Scientist: The target is a DUF3293 domain-containing protein from Rhodovarius sp.: MRPALERVFRASAYHVDGRLLRVGRRPLWPGPPAVLLTAHNPHSRRHPPGWNARMLRALDAALRRNPWREAESGQGAWLEIQRLVEMDARAGLVLARRFRQNAVLVLKRHQPPILVILVRAP

The starting binder is a nanobody, numbered sequentially along its chain: DVQLQESGGGLVQAGGSLRLSCAASGSIVSDYIVGWWRQAPGKEREFVARIYYPSSTRLADSVKGRFTISIDSAENTLALQMNRLKPEDTAVYYCFAVDNRRYWGQGTQVTVSS

Here is the predicted structure of the unmutated complex.
Amino acid sequence: MRPALERVFRASAYHVDGRLLRVGRRPLWPGPPAVLLTAHNPHSRRHPPGWNARMLRALDAALRRNPWREAESGQGAWLEIQRLVEMDARAGLVLARRFRQNAVLVLKRHQPPILVILVRAP
Amino acid sequence: DVQLQESGGGLVQAGGSLRLSCAASGSIVSDYIVGWWRQAPGKEREFVARIYYPSSTRLADSVKGRFTISIDSAENTLALQMNRLKPEDTAVYYCFAVDNRRYWGQGTQVTVSS
């Protein structure tokens, strides 16, 4: 992933379970281990209109047996819908790779949010 | 091509109500994140509310309990019901839609007098 794109992800606001979270900062996550997953904008590329909605439905189907709540990430007027899923980080990374995400936010009890980079080197 | 057209702005006394509407082209209300931003004179645009069909919503803390965002899928429109308006709600209100691009309406003026 390009350094400029990583800086965007690190600067983003994450609205999670009624809280505003930011990478590496307070407030700390008080809940159980969780991840933010999305299917929007695979590999941060532009896609046809309606693609993101269809891919999010596919993610929801993959999460059929995993309780999840709505979350959101954004910077300025840019927004993406996320799924807050209570699962360990390893399982979350497998799903994030399946849906071709460049990065995933990992939440661990009493820690600041952690951004995990998934993009292969160019 | 995405087109957004706001309506419903105007002058209202503090404590009053207004309902803004945004007509969207195509089937935007089911596939896009849609919502409202506002800009007061001399200030940057600020987030007001967004909805992701059918019912996933977030409102800014400053408007929670006073504003309600909704979609009318039969009319393909987005609405913002604004109750208990305050002078600080005075702004131009912009409808927006987001998918892989960001789209804005032209804005509608809301003025709340004391």
């Amino acid at each position: 992933m390009r350094p400029a794109l990583e800086r965007v992800f690190r600067a983003s606001a994450y609205h999670v379970d009624g809280r505003l979270l930011r990478v590496g900062r307070r407030p700390l996550w008080p809940g159980p281990p969780a991840v933010l997953l999305t299917a929007h904008n695979p590999h941060s590329r532009r896609h046809p209109p309606g693609w993101n909605a269809r891919m999010l439905r596919a993610l929801d189907a993959a999460l059929r047996r995993n309780p999840w709540r709505e979350a959101e990430s954004g910077q300025g007027a840019w927004l993406e819908i996320q799924r807050l899923v209570e699962m360990d980080a390893r399982a979350g990374l497998v799903l994030a790779r399946r849906f071709r995400q460049n990065a995933v936010l990992v939440l661990k009890r009493h820690q600041p949010p952690i951004l995990v980079i998934l993009v292969r080197a160019p | 091509d995405v087109q957004l057209q706001e309506s419903g702005g105007g002058l209202v006394q503090a404590g009053g109500s207004l309902r803004l509407s945004c007509a969207a082209s195509g089937s935007i209300v089911s596939d896009y994140i849609v919502g409202w931003w506002r800009q007061a004179p001399g200030k940057e645009r600020e987030f007001v509310a967004r909805i992701y069909y059918p019912s996933s919503t977030r409102l800014a803390d400053s408007v929670k309990g006073r504003f309600t965002i909704s979609i009318d899928s039969a009319e393909n429109t987005l609405a913002l019901q604004m109750n208990r308006l305050k002078p600080e709600d005075t702004a131009v209100y912009y409808c927006f839609a987001v998918d892989n691009r960001r789209y804005w309406g032209q804005g509608t003026q809301v003025t709340v007098s004391s």

Colleague: Every structure and effect on binding here is computed, with no experiment behind it.

Scientist: In the binder's CDR3, Arg102 rests against target Ala77 and Trp78. What does R102K do?

Colleague: It scores above the start and is carried forward. Lysine keeps both contacts and the positive charge. Its slimmer tip may fit more easily, though the contacts don't explain the gain.

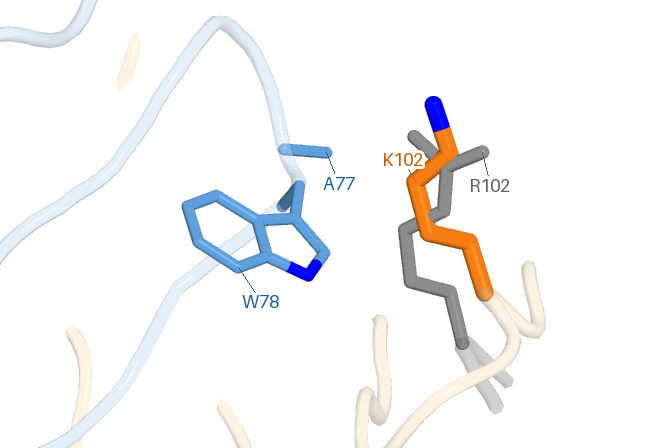
R102K beside target Ala77 and Trp78, with the old side chain gray, the new one orange and target residues blue. Each close-up shows one of several predicted models, with close polar atoms joined by dashes; the text follows the consensus of the predictions, so the two can differ.

Scientist: CDR1's Asp31 hydrogen-bonds to the target backbone at Gly50, Asn52 and Ala53. What about D31Y?

Colleague: That scores far below the best design so far, with no reliable pose. Tyrosine's long ring may be hard to accommodate so close to the target backbone.

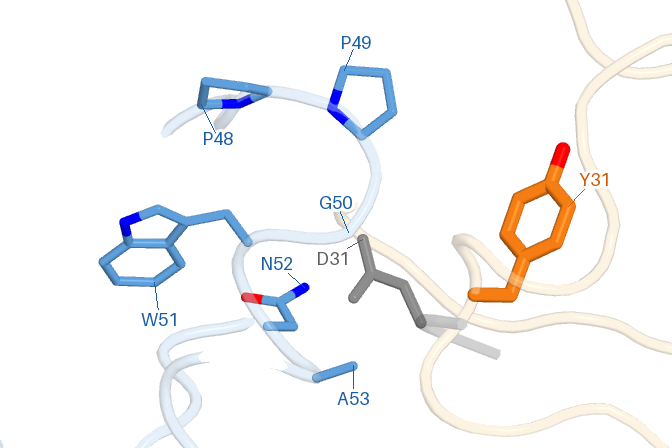
D31Y beside the target stretch from Pro48 to Ala53.

Scientist: Binder Ile33 lies against target Leu79, Glu80 and Ile81, and binder Phe96 also meets Leu79. How does I33T+F96Y fare?

Colleague: It is far inferior by the score, and its placement is uncertain. Both changes bring hydroxyls to a largely hydrophobic patch, which may be costly, but I can't separate their effects.

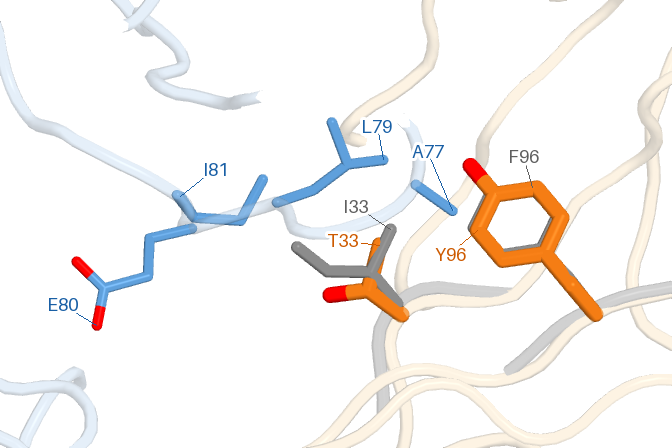
I33T+F96Y laid onto the earlier pose, near target Ala77, Leu79, Glu80 and Ile81.

Scientist: Binder Lys102 now touches target Ala77 and Trp78. What happens with K102W?

Colleague: The variant falls far below the best design so far and has no dependable pose. Arginine and lysine both fit here, suggesting that a flexible, positive chain suits the spot better than a rigid, bulky ring.

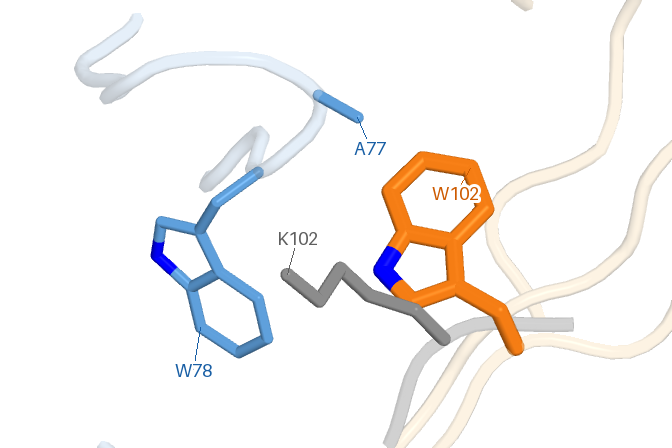
K102W next to target Ala77 and Trp78.

Scientist: Asp99 in CDR3 only grazes target Asn41, Asn52 and Trp78. And D99Q?

Colleague: It scores below the best design so far. Glutamine brushes target His47, Pro48, Asn52 and Trp78 just as lightly, so the contacts offer no clear explanation.

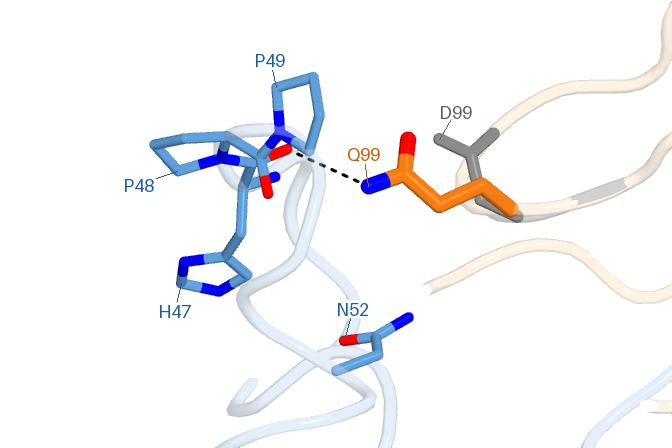
D99Q near target His47, Pro48, Pro49 and Asn52.

Scientist: CDR2's Arg50 forms a salt bridge with target Glu72 and touches Leu79, while binder Val98 sits against target Trp78. What comes of R50N+V98T?

Colleague: A score far below the best design so far, and no convincing pose. Asparagine cannot supply the salt bridge, and threonine makes a hydrophobic contact more polar. Either could be responsible.

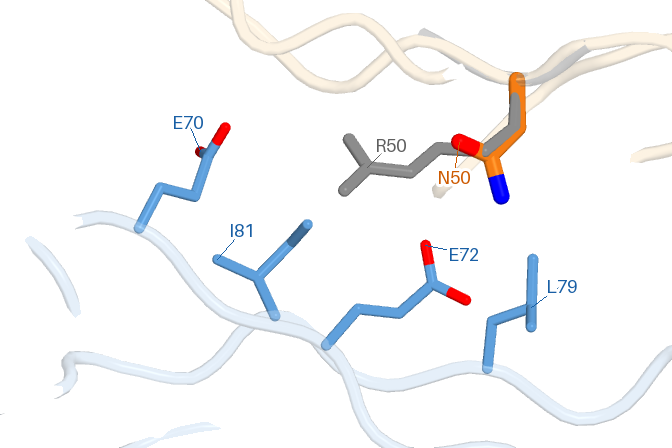
R50N laid onto the earlier pose, near target Glu70, Glu72, Leu79 and Ile81.

Scientist: Take binder Phe96 alone, which contacts target Leu79. How does F96H do?

Colleague: By the score it is far inferior. Histidine touches target Ala77 and hydrogen-bonds to its backbone, but loses Leu79. The new bond apparently cannot make up for that hydrophobic packing.

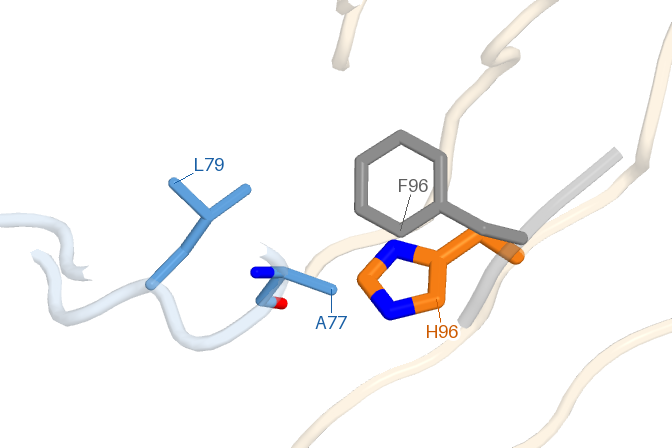
F96H beside target Ala77 and Leu79.

Scientist: Asn100 in CDR3 leans on target Arg46. What does N100D give?

Colleague: It scores far below the best design so far, without a trustworthy pose. An acid beside arginine looks attractive, but it may be badly angled for a salt bridge, and it gives up asparagine's hydrogen-bond donor.

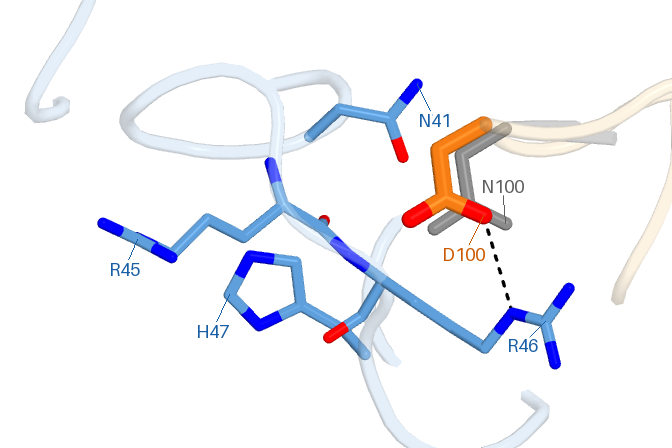
N100D near target Asn41, Arg45, Arg46 and His47.

Scientist: CDR2's Tyr52 contacts target His40, Leu56 and Ile81, and binder Phe96 contacts Leu79. What about Y52N+F96A?

Colleague: That pair is far inferior by the score, and no pose is well supported. Removing two aromatic rings probably strips away much hydrophobic packing, though each one's share is unknown.

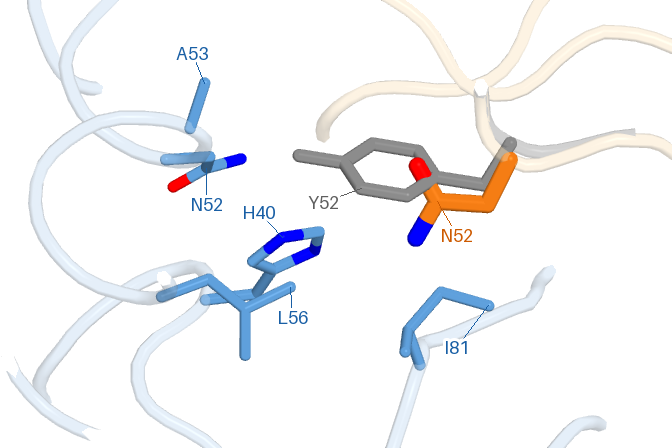
Y52N laid onto the earlier pose, near target His40, Leu56 and Ile81.

Scientist: With binder Phe96 still against target Leu79, what does F96W do?

Colleague: It scores above the best design so far and is kept. Tryptophan holds on to Leu79, adds packing against target Ala77 and hydrogen-bonds to that residue's backbone. It seems to combine histidine's ring donor with phenylalanine's hydrophobic surface.

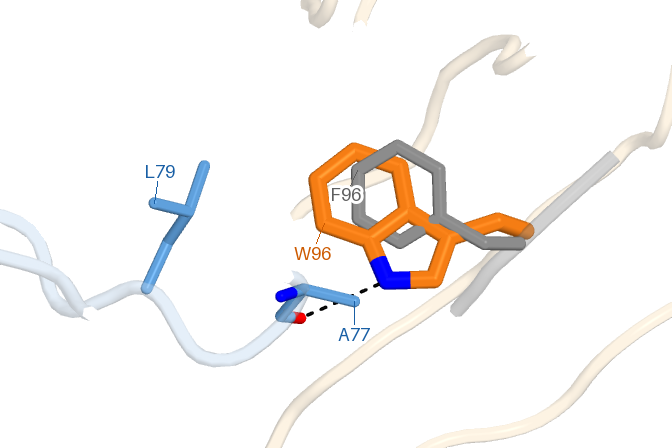
F96W beside target Ala77 and Leu79.

Scientist: Binder Arg58 touches target His15 and forms a salt bridge with Glu72, and binder Val98 meets target Trp78. How does R58Y+V98I fare?

Colleague: The score drops far below the best design so far, leaving the binding mode unresolved. Losing the positive charge beside Glu72 is a plausible cause, but the larger isoleucine could also crowd Trp78.

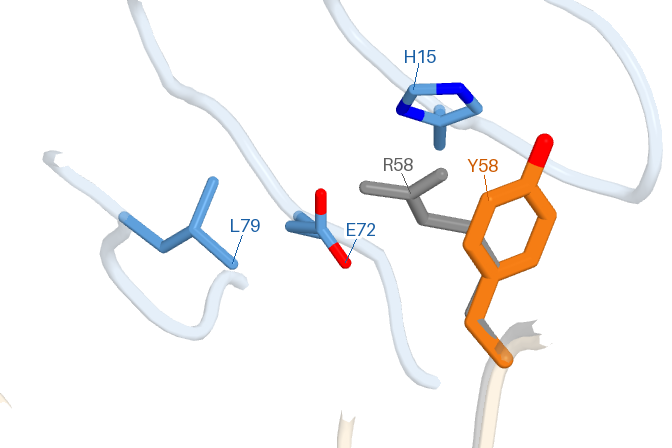
R58Y laid onto the earlier pose, near target His15, Glu72 and Leu79.

Scientist: Binder Tyr52 rests on target Leu56 and Ile81. Binder Asn100 touches target Arg46 and hydrogen-bonds to the backbone of His47. What happens with Y52L+N100A?

Colleague: It is far inferior by the score, and the nanobody shifts. Leu52 now meets target Ala53, Leu56 and Arg57, while Ala100 touches target Trp78 and pairs backbone to backbone with Leu79. Hydrogen bonds to target Arg57 and Asp60 appear elsewhere, but binder Ile33 loses Leu79 and Glu80. The new contacts seem a poor trade for the original fit.

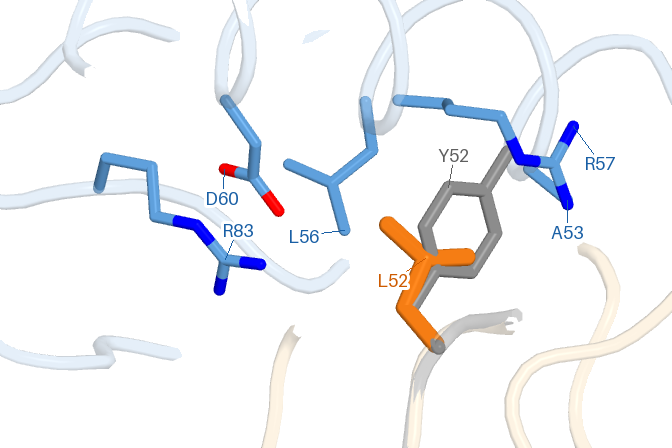
Y52L with the old binder laid onto the new pose, near target Ala53, Leu56, Arg57 and Asp60.

Scientist: Binder Tyr32 only skims target Pro49, and binder Ser56 hydrogen-bonds to target Glu70. And Y32A+S56N?

Colleague: It scores far below the best design so far and cannot be placed with confidence. Tyr32 might support CDR1's shape, or asparagine might fit poorly beside Glu70. This pair can't tell us which.

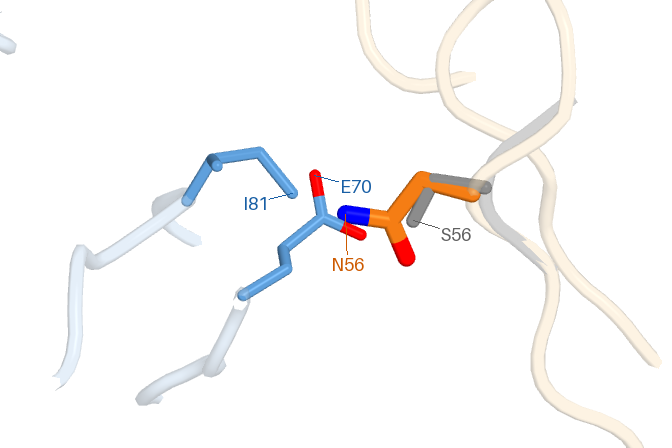
S56N laid onto the earlier pose, near target Glu70 and Ile81.

Scientist: What about S56H, replacing that same hydrogen-bond partner of target Glu70?

Colleague: Far inferior by the score, with no reliable pose. Histidine can donate a hydrogen bond, but its ring may need more room than this position offers.

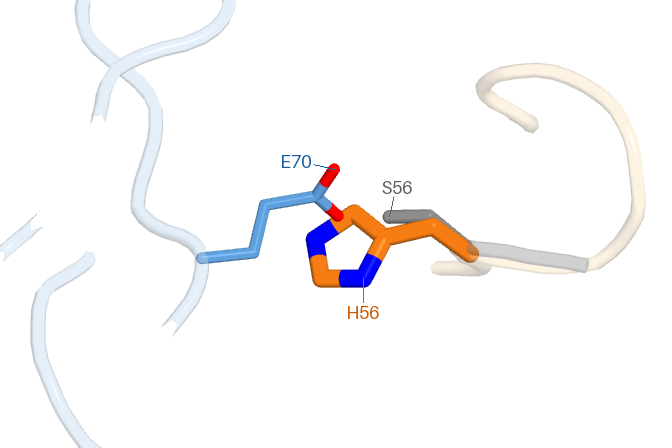
S56H laid onto the earlier pose, beside target Glu70.

Scientist: In CDR1, Ile28 makes no lasting contact, and Asp31 now lies against target Gly50 and Ala53. What does I28N+D31H do?

Colleague: The pair scores above the best design so far, and both changes are carried forward. Asn28 still has no consistent contact, His31 packs against target Pro49 and Gly50, and binder Asn100 loses its hydrogen bond to target His47. A ring smaller than tyrosine's may suit this loop, but neither change can be credited alone.

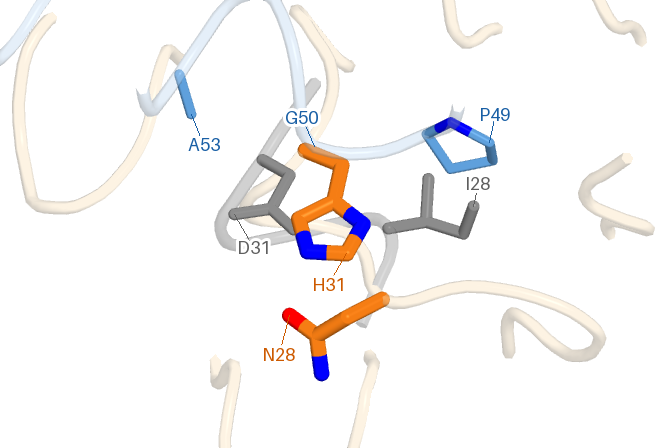
I28N+D31H, with target Pro49, Gly50 and Ala53.

Scientist: Binder Tyr52 sits against target His40, Leu56 and Ile81. How does Y52R fare?

Colleague: It lands far below the best design so far, and its pose is doubtful. A charged, flexible chain is probably a poor substitute for a flat ring on this mostly hydrophobic surface.

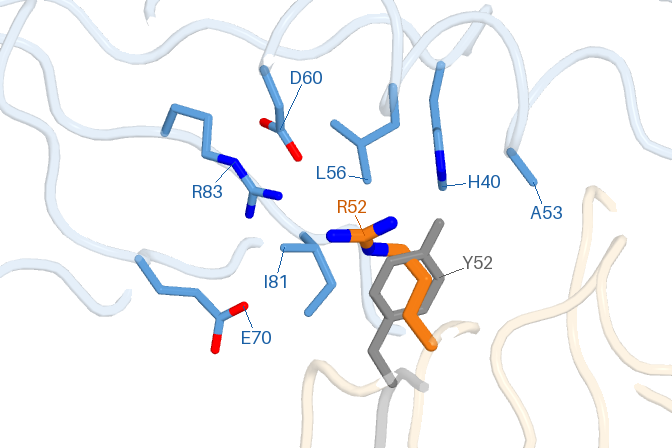
Y52R near target His40, Leu56, Glu70 and Ile81.

Scientist: Binder Ser56 still hydrogen-bonds to target Glu70. What does S56N do by itself?

Colleague: It is far inferior by the score, although asparagine keeps that bond. The contacts don't account for the drop, but together with histidine's result it suggests that small size matters here.

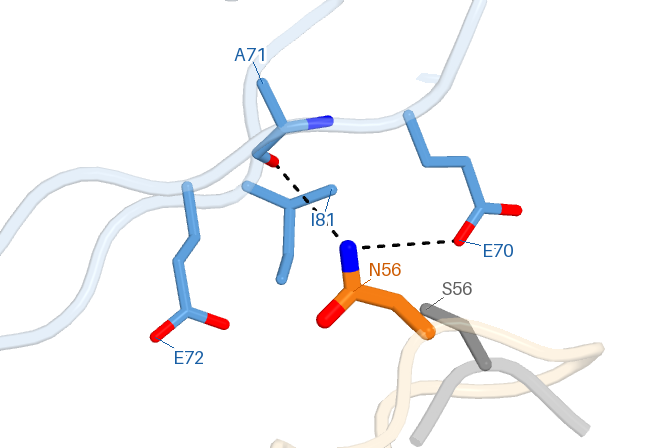
S56N near target Glu70, Ala71, Glu72 and Ile81.

Scientist: Which design comes out best overall?

Colleague: The one carrying I28N+D31H+F96W+R102K, which scores far above the start and has a confidently predicted interface: DVQLQESGGGLVQAGGSLRLSCAASGSNVSHYIVGWWRQAPGKEREFVARIYYPSSTRLADSVKGRFTISIDSAENTLALQMNRLKPEDTAVYYCWAVDNRKYWGQGTQVTVSS

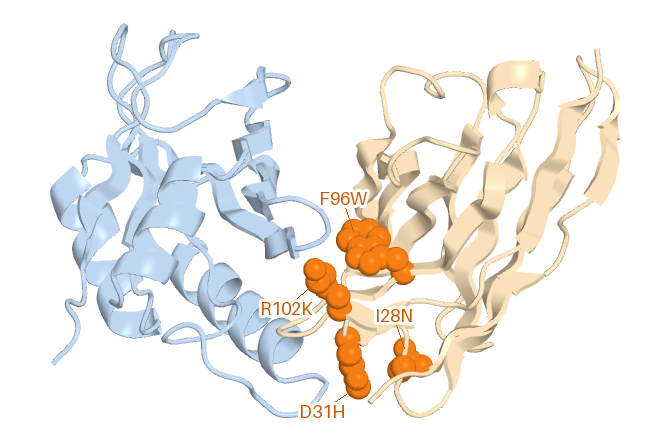
The final complex, with the target pale blue, the binder pale orange and side chains that differ from the start as orange spheres.

Scientist: So what does this target want from a binder?

Colleague: The predictions favor hydrophobic cover over the target stretch from Gly76 to Ile81, supplied by binder Ile33, Trp37, Trp96, Val98 and Trp104. Position 96 does best with tryptophan, which both packs against Leu79 and hydrogen-bonds to Ala77's backbone. Binder Tyr52 extends that cover to target His40 and Leu56.

They also favor positive charge facing the target's acids: binder Arg50 pairs with Glu70 and Glu72, and Arg58 with Glu72, although those arginines were changed only in pairs. Nearby, binder position 56 prefers a small donor, serine. Around the edges, the favored binder residues are Lys102 against target Ala77 and Trp78, Asn100 against Arg46, Asp99, and His31 against Pro49 and Gly50, the last supported only together with Asn28.

The predictions argue against tyrosine at binder position 31, arginine at 52, larger side chains at 56, histidine at 96, glutamine at 99, aspartate at 100 and tryptophan at 102. A hydrogen bond gained or kept is not enough here if the fit around it suffers.